The target is cytokinin riboside 5'-monophosphate phosphoribohydrolase from Breznakibacter xylanolyticus.

Target sequence: MSHMHSSTPTVCVFCASSTRVSAEYTHAAQTLANILVNNGFGIRYGGGSVGLMGAIADTVLSRGGLITGIIPEFMVEREWQHPLVTNMMVVKTMAERKKLLIEGVAAIVTLPGSTGTLEELIEVISLKKLGQIDTPIIIINTNGFFNPLLEMLRRMVDEQFMPASDLTLYTVIDHPEQIIDAMAMTSVMQNEN

Starting binder sequence: SLEEENEKLKVELIKTFFQLQALENSGDDSESAKRMKKELKEMLSILAKRIQENEEKMEAASQ

Co-folded model of the target and the binder:
């Protein structure tokens, strides 16, 4: 059995479904999706149809790209799934959703979002710290959205709750146009270790 | 252009790293898997070196 024949390399995107955020956040999501599709990457996401999730899915579909949604049954029962994403995996639990979102992906990219987005991000940082994944983790810090989180993480280091090397488990960029550079740089740095 | 070449090299590096990680995570310890891991690591090193050389050329040209 060989896992070398995984098809299109896929990027997991964590983001919000909030519909009333400034257009700057929506534009960043659309730009990210365009760049990934143009470079031959598929996208795996939470399966939603609105907000940043909808912006990503609509952009990928409009360009004929590959997108897969991972959505729990209760959200399908509420008709929250994207109606045009045909690769929709329905799961029973949020734990299953989070596992399948990141399984076998080439990178994990986090856009601004709410507590669910933050939970997803912190979980993958923790998994990487524990050596359970080695996937590149990229934070797109549109409008400085993540600055308070980044300050908290640095404070954990400053107060010796974790080593400074833990800040290298993720890469922060300000603009989605930097995504290919960030993914490449992370891959170089991890291979050199 | 040098920029276009470098963008393609970066994408190839990302995909090569992904292939290496998938192989390392598979648990396949066969001799063919070991050879492939070595080849992928060598390819990553070559790609990274070429990318850096191109970036240095582009930086020098912008001065």
């Amino acid at each position: 059995m060989s896992h070398m024949h995984s098809s299109t390399p896929t990027v997991c995107v964590f983001c919000a479904s909030s519909t009333r955020v400034s257009a700057e956040y929506t534009h960043a999501a659309q730009t990210l999706a365009n760049i990934l599709v143009n470079n031959g990457f598929g996208i795996r996401y939470g399966g939603g149809s609105v907000g940043l999730m909808g912006a990503i899915a609509d952009t990928v579909l409009s360009r004929g790209g590959l997108i897969t949604g991972i959505i729990p049954e209760f959200m399908v029962e509420r008709e929250w799934q994207h109606p045009l994403v045909t690769n929709m995996m329905v799961v029973k639990t949020m734990a299953e959703r989070k596992k399948l979102l990141i399984e076998g992906v080439a990178a994990i990219v986090t856009l601004p979002g709410s507590t669910g987005t933050l939970e997803e991000l912190i979980e993958v940082i923790s998994l990487k710290k524990l050596g359970q994944i080695d996937t590149p983790i990229i934070i797109i810090n549109t409008n400085g959205f993540f600055n308070p989180l980044l300050e908290m993480l640095r404070r954990m280091v400053d107060e010796q709750f974790m080593p400074a090397s833990d800040l290298t488990l993720y890469t922060v960029i300000d603009h989605p146009e930097q995504i290919i550079d960030a993914m490449a740089m992370t891959s170089v740095m991890q291979n050199e270790n | 252009s040098l920029e276009e070449e470098n963008e393609k090299l970066k994408v190839e590096l990302i995909k090569t790293f992904f292939q290496l990680q998938a192989l390392e995570n598979s648990g396949d310890d066969s001799e063919s898997a070991k050879r492939m891991k070595k080849e992928l690591k060598e390819m990553l090193s070559i790609l990274a070196k070429r990318i850096q050389e191109n970036e240095e050329k582009m930086e020098a040209a912008s001065q």

Every structure and binding outcome here is a computed prediction, and none has been measured.

The first trial combines F18A and S32A. Phe18, on the binder's first helix, rests against the target's Pro9, Val105 and Ala106, while Ser32, on the second helix, has no lasting partner. Carrying both substitutions, the binder is about unchanged in predicted binding, so the starting sequence remains the working design. Ala18 reaches only Ala106, and the binder's Lys15 loses its hydrogen bond to the backbone of target Asn39. The phenyl ring apparently contributes less than its contacts suggest.

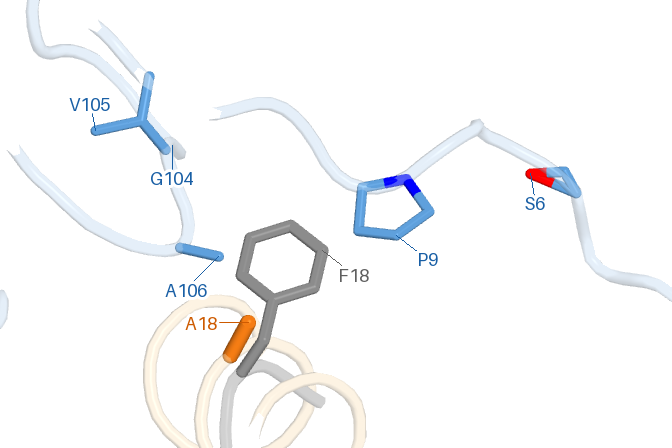
F18A near target Pro9, Val105 and Ala106, with the old side chain in gray, the new one in orange and the target's residues in blue. Here and below, any dashes link polar atoms that lie close in one sampled model; the text goes by what most predictions agree on, which may be fewer bonds.

Trial 2 is L13G, removing a first-helix side chain that lies against target Ala184 and Val188. The variant is predicted to bind better and becomes the working design. Gly13 only grazes Val188, but the binder's second helix finds new partners: Leu44 trades Asn191 for Val188, and Ala48 and Ile51 meet Met189. The binder's Lys10 loses some contact with Asp181, and Phe17 leaves Gln190. Glycine usually costs helix stability, but here the space it frees may let the target's C-terminal loop settle against the second helix.

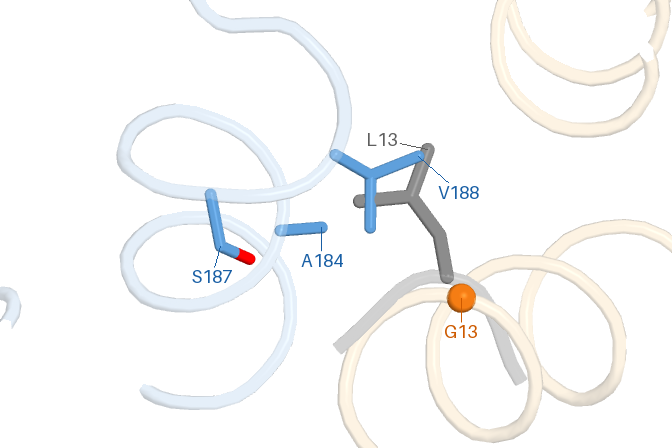
L13G beside target Ala184, Ser187 and Val188.

Trial 3 pairs E7A with I14A, both on the first helix. Glu7 brushes target Ile180, while Ile14 sits among Phe41, Ile180, Met183 and Ala184. Predicted binding deteriorates sharply, and the pair is discarded. No reliable bound arrangement emerges. Shrinking Ile14 within its hydrophobic pocket is the likelier cause, though this trial cannot separate the two substitutions.

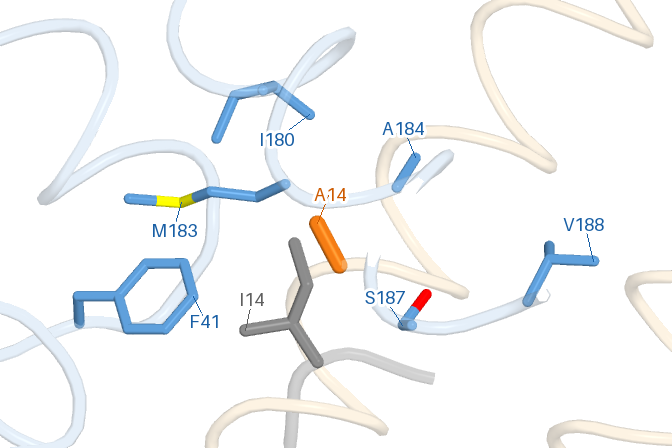
I14A among target Phe41, Ile180, Met183 and Ala184.

In trial 4, G13A adds a methyl group where glycine grazes target Val188. The predicted effect is neutral, and Gly13 stays. Ala13 lightly touches Ser187 and Val188, and the second helix keeps its hold on Met189. Elsewhere, gains and losses seem to cancel: the binder's Phe17 regains Gln190, for example, while Lys15 loses Phe41 and its hydrogen bond to Asn39.

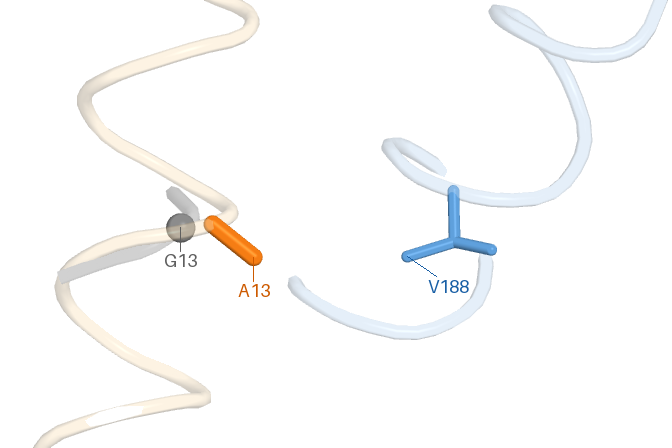
G13A next to target Val188.

Trial 5 makes K15G and L44I. Lys15 lies along target Pro9 and Phe41 and hydrogen bonds to the Asn39 backbone, while Leu44 contacts Val188. Interaction with the target is predicted to be strongly disfavored, and neither substitution is kept. The model cannot place this binder with confidence. Glycine removes the lysine's contacts and may loosen the helix, and beta-branched isoleucine may fit less well than leucine. Either could be responsible.

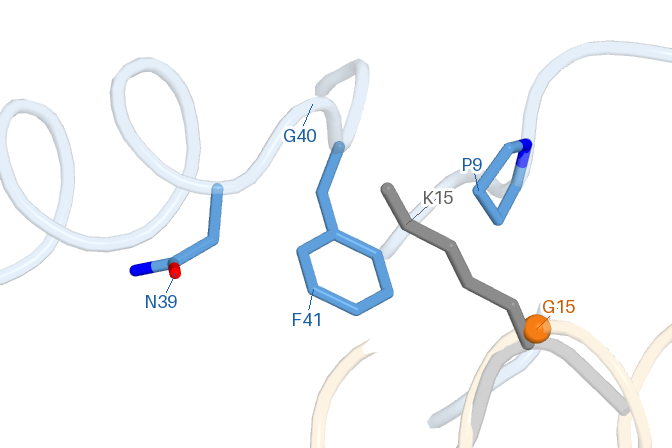
K15G near target Pro9, Asn39 and Phe41, with the variant overlaid on the earlier pose.

Trial 6 combines G13L, at the position skimming target Val188, with K34Q, at a second-helix position that has no steady partner. The prediction is a setback, so the working design stands. Leu13 again contacts Ala184 and Val188, while the binder's Leu44 loses Val188 and both Ala48 and Ile51 lose Met189. This reverses the gains of trial 2, suggesting that bulk at position 13 competes with the second helix for the target's loop.

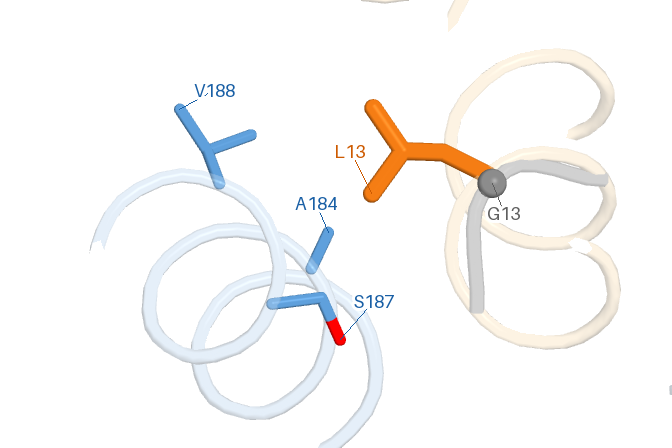
G13L beside target Ala184, Ser187 and Val188.

Trial 7 brings together F18N and A48M. Phe18 contacts target Pro9, Val105 and Ala106, and Ala48 contacts Val188 and Met189. With these substitutions, predicted binding is severely impaired, and both are dropped. The complex has no dependable pose. Since alanine is tolerated at position 18, losing the ring seems an insufficient explanation. A polar amide may suit that nonpolar patch poorly, or Met48 may interfere.

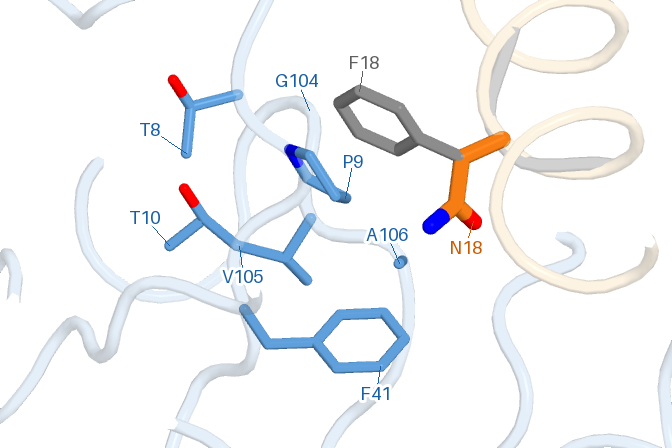
F18N near target Pro9, Val105 and Ala106, with the variant overlaid on the earlier pose.

Trial 8 replaces neighboring aromatics through F17I and F18H. Phe17 lies against target Pro136 and Ser187, and Phe18 against Pro9, Val105 and Ala106. The variant is predicted to bind far worse and is set aside. The binder adopts a different pose, with Ile17 against Pro83 and Leu84 and His18 hydrogen bonded to Asp58. These new contacts probably reflect a lost hold on the original site, for which neither substitution alone can be blamed.

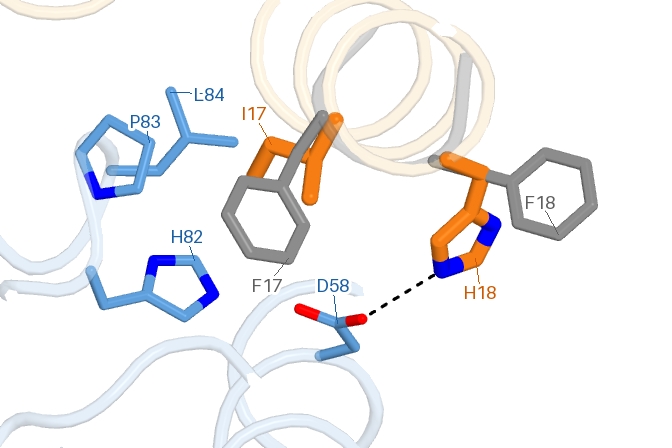
F17I and F18H near target Asp58, Pro83 and Leu84, with the old binder overlaid on the new pose.

Trial 9 is V11M, at a first-helix position touching target Asn39 and Ile180. Predicted binding falls steeply, so Val11 stays. No convincing complex forms in the model. Both side chains are hydrophobic, which points to shape: compact valine seems to fit a space that the longer methionine cannot.

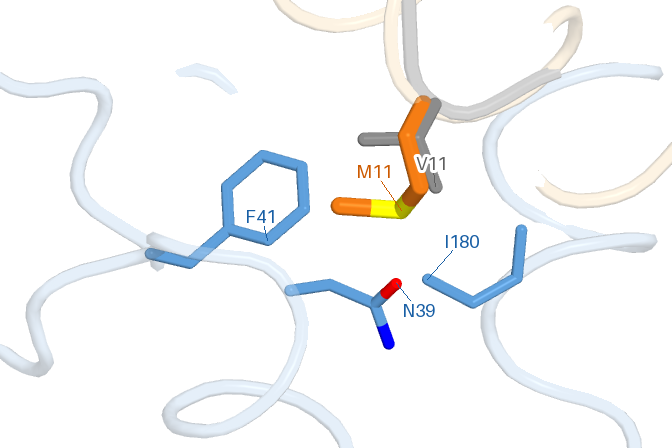
V11M near target Asn39, Phe41 and Ile180, with the variant overlaid on the earlier pose.

In trial 10, F18W enlarges the ring that rests against target Pro9, Val105 and Ala106. The predicted effect is favorable, and Trp18 joins the working design. It keeps Pro9 and Ala106, extends to Ser6 and Thr8, and hydrogen bonds to the Gly104 backbone, although the binder's Phe17 loses Pro136. The indole offers a broad nonpolar face together with an NH donor. That combination may explain why it helps, whereas the variants with the smaller polar asparagine or histidine fare poorly.

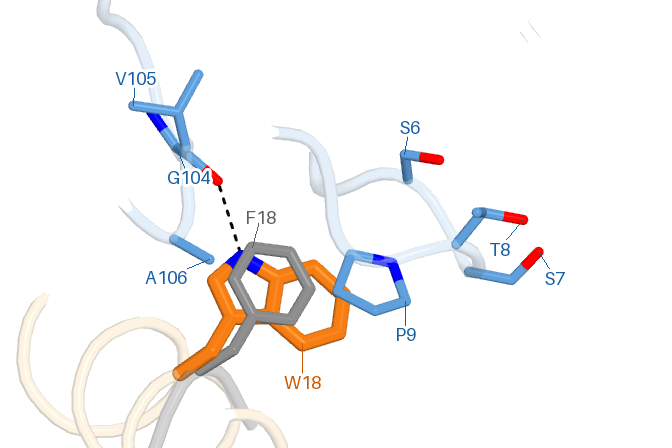
F18W among target Ser6, Thr8, Pro9, Gly104 and Ala106.

Trial 11 tests K34Q alone, where Lys34 has no regular contact with the target. The modelled interaction is essentially unaffected, and the substitution is not adopted. Gln34 finds no partner either. This supports reading Leu13 as the cause of the setback in trial 6.

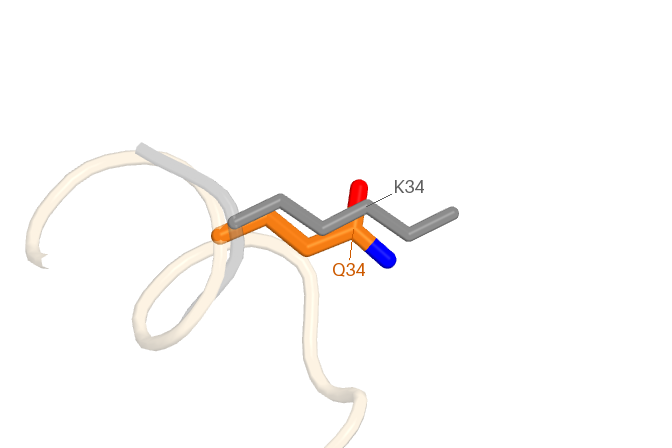
K34Q, with no target residue close enough to draw.

Trial 12, I51A, shortens a second-helix side chain that leans on target Met189. The result is a large predicted setback, and Ile51 is retained. Ala51 hardly reaches Met189, and the binder's Ala48 loses it too. Isoleucine probably provides the hydrophobic surface that holds this methionine against the helix.

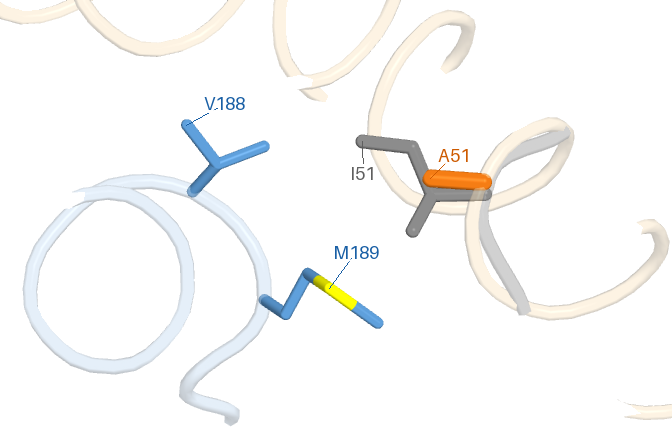
I51A beside target Val188 and Met189.

Trial 13 reverses a charge with E24K, at a first-helix position with no steady partner in the working design. The binder is about unchanged in predicted binding and keeps Glu24. Lys24 makes no lasting contact, though the binder's Phe17 regains Pro136. Glu24 is near the target's Asp134 in the starting model, but charge here now seems to matter little.

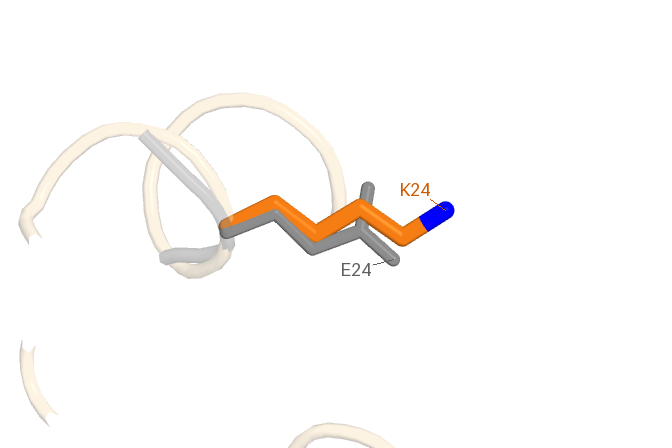
E24K, with no target residue close enough to draw.

Trial 14 combines V11N and G13P. Val11 now touches target Asn39, Phe41 and Ile180, and Gly13 skims Val188. The variant is expected to bind far worse and is dropped. Its placement on the target is uncertain. Asparagine brings a polar group into a largely hydrophobic contact, and proline interrupts a helix's backbone hydrogen bonding, so either might suffice.

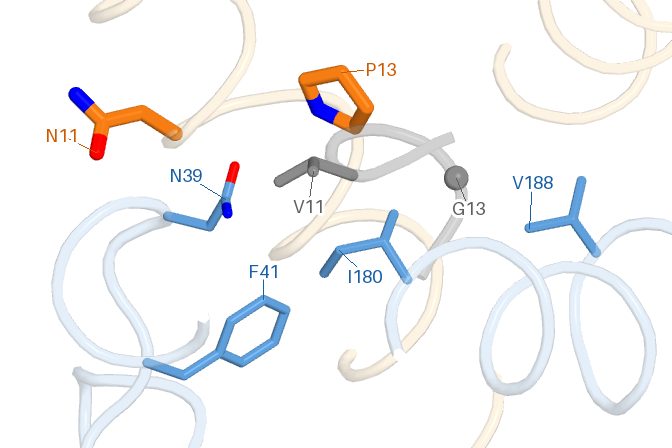
V11N and G13P near target Asn39, Phe41, Ile180 and Val188, with the variant overlaid on the earlier pose.

Trial 15 makes A22N and A48K. Ala22, on the first helix, brushes target His5, and Ala48 contacts Met189. Predicted binding improves, and both substitutions enter the working design. Asn22 only grazes Gly104, whereas Lys48 keeps Met189 and hydrogen bonds to the Gln190 backbone. The binder's Phe17 also gains Gln190, and Gln52 gains Met189. Lysine's hydrocarbon stem and charged tip may together secure the loop, but the pairing leaves each substitution's share unknown.

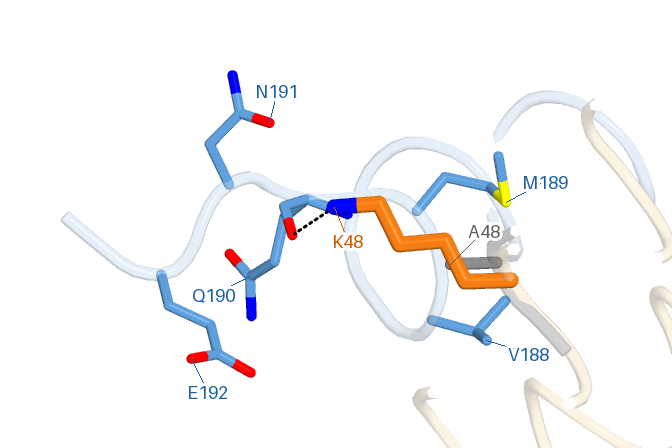
A48K beside target Val188, Met189 and Gln190.

Trial 16, I14G, removes the side chain nestled among target Phe41, Ile180, Met183 and Ala184. The predicted effect is strongly unfavorable, and Ile14 stays. The model finds no trustworthy binding position. Glycine would empty the pocket and could weaken the helix. Together with trial 3, this suggests that Ile14 is a central anchor.

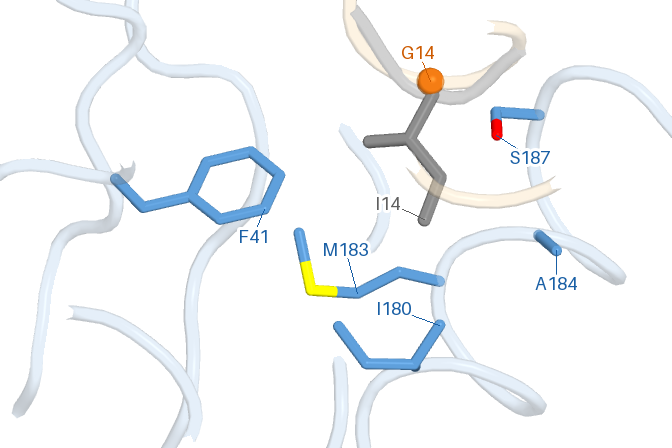
I14G among target Phe41, Ile180, Met183 and Ala184, with the variant overlaid on the earlier pose.

Trial 17 is K48M, replacing the lysine that lies against target Met189 and bonds to the Gln190 backbone. The predicted interaction is disfavored, so Lys48 remains. Met48 contacts Val188 and Met189 but lacks the hydrogen bond, and the binder's Phe17 loses Gln190. Because the two side chains have similar reach, the comparison suggests that lysine's polar tip matters.

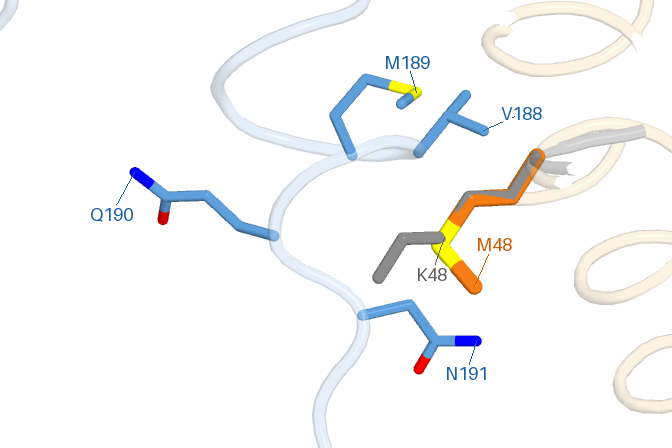
K48M beside target Val188, Met189 and Gln190.

Trial 18 pairs K48V with I51L. Both original residues contact target Met189, and Lys48 also bonds to Gln190. The prediction is a setback, and neither substitution is kept. Val48 contacts only Val188, and Leu51 scarcely reaches Met189. The binder's Gln52 loses Met189, Phe17 shifts from Gln190 to Asn191, and Glu7 comes near the like-charged Asp181. A looser hold on the loop is the likely reason, and both substitutions may contribute.

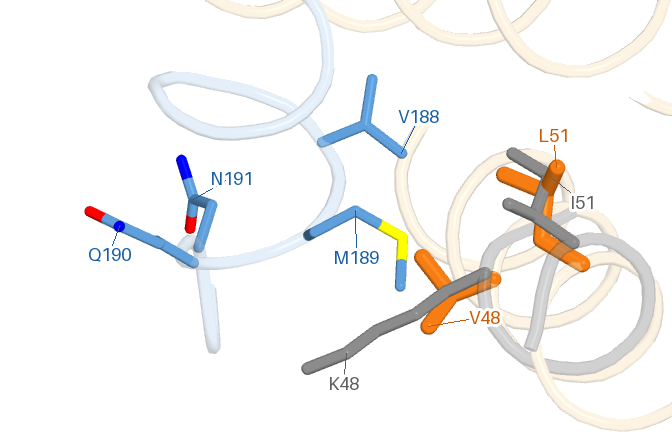
K48V and I51L beside target Val188, Met189 and Gln190.

The best design overall is the one from trial 15, carrying L13G, F18W, A22N and A48K. It is predicted to bind far better than the starting binder, and its interface is modelled with confidence.

Final binder sequence: SLEEENEKLKVEGIKTFWQLQNLENSGDDSESAKRMKKELKEMLSILKKRIQENEEKMEAASQ

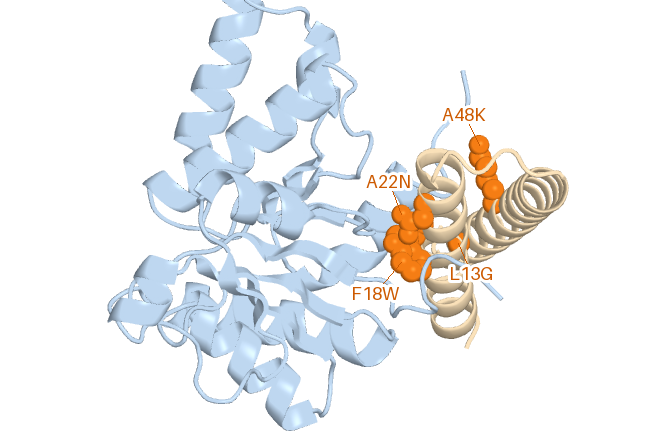
The whole final complex, with the target in pale blue, the binder in pale orange and the side chains that differ from the start as orange spheres.

The predictions favor a first helix anchored by closely fitting hydrophobic residues: Ile14 among the target's Phe41, Ile180, Met183 and Ala184, and compact Val11 against Asn39, Phe41 and Ile180. At position 18 they favor tryptophan, which covers Thr8, Pro9 and Ala106 and bonds to the Gly104 backbone. Around these, the binder's Lys10 forms a salt bridge with Asp181, Lys15 bonds to the Asn39 backbone, and Phe17 rests against Ser187 and Gln190, although none of these three is tested alone.

The predictions also favor a second helix that holds the target's C-terminal loop. That calls for glycine or alanine at position 13 to leave room, isoleucine at 51 against Met189, and lysine at 48 to reach the Gln190 backbone, with Leu44 and Gln52 in support. They argue against stripping side chains from 14 or 51, lengthening 11, returning leucine to 13 or making 48 nonpolar. Small polar residues at 11 or 18 and proline at 13 also look risky, though they appear only in paired substitutions. The substitutions tried at 24 and 34, which make no steady target contact, have little predicted effect.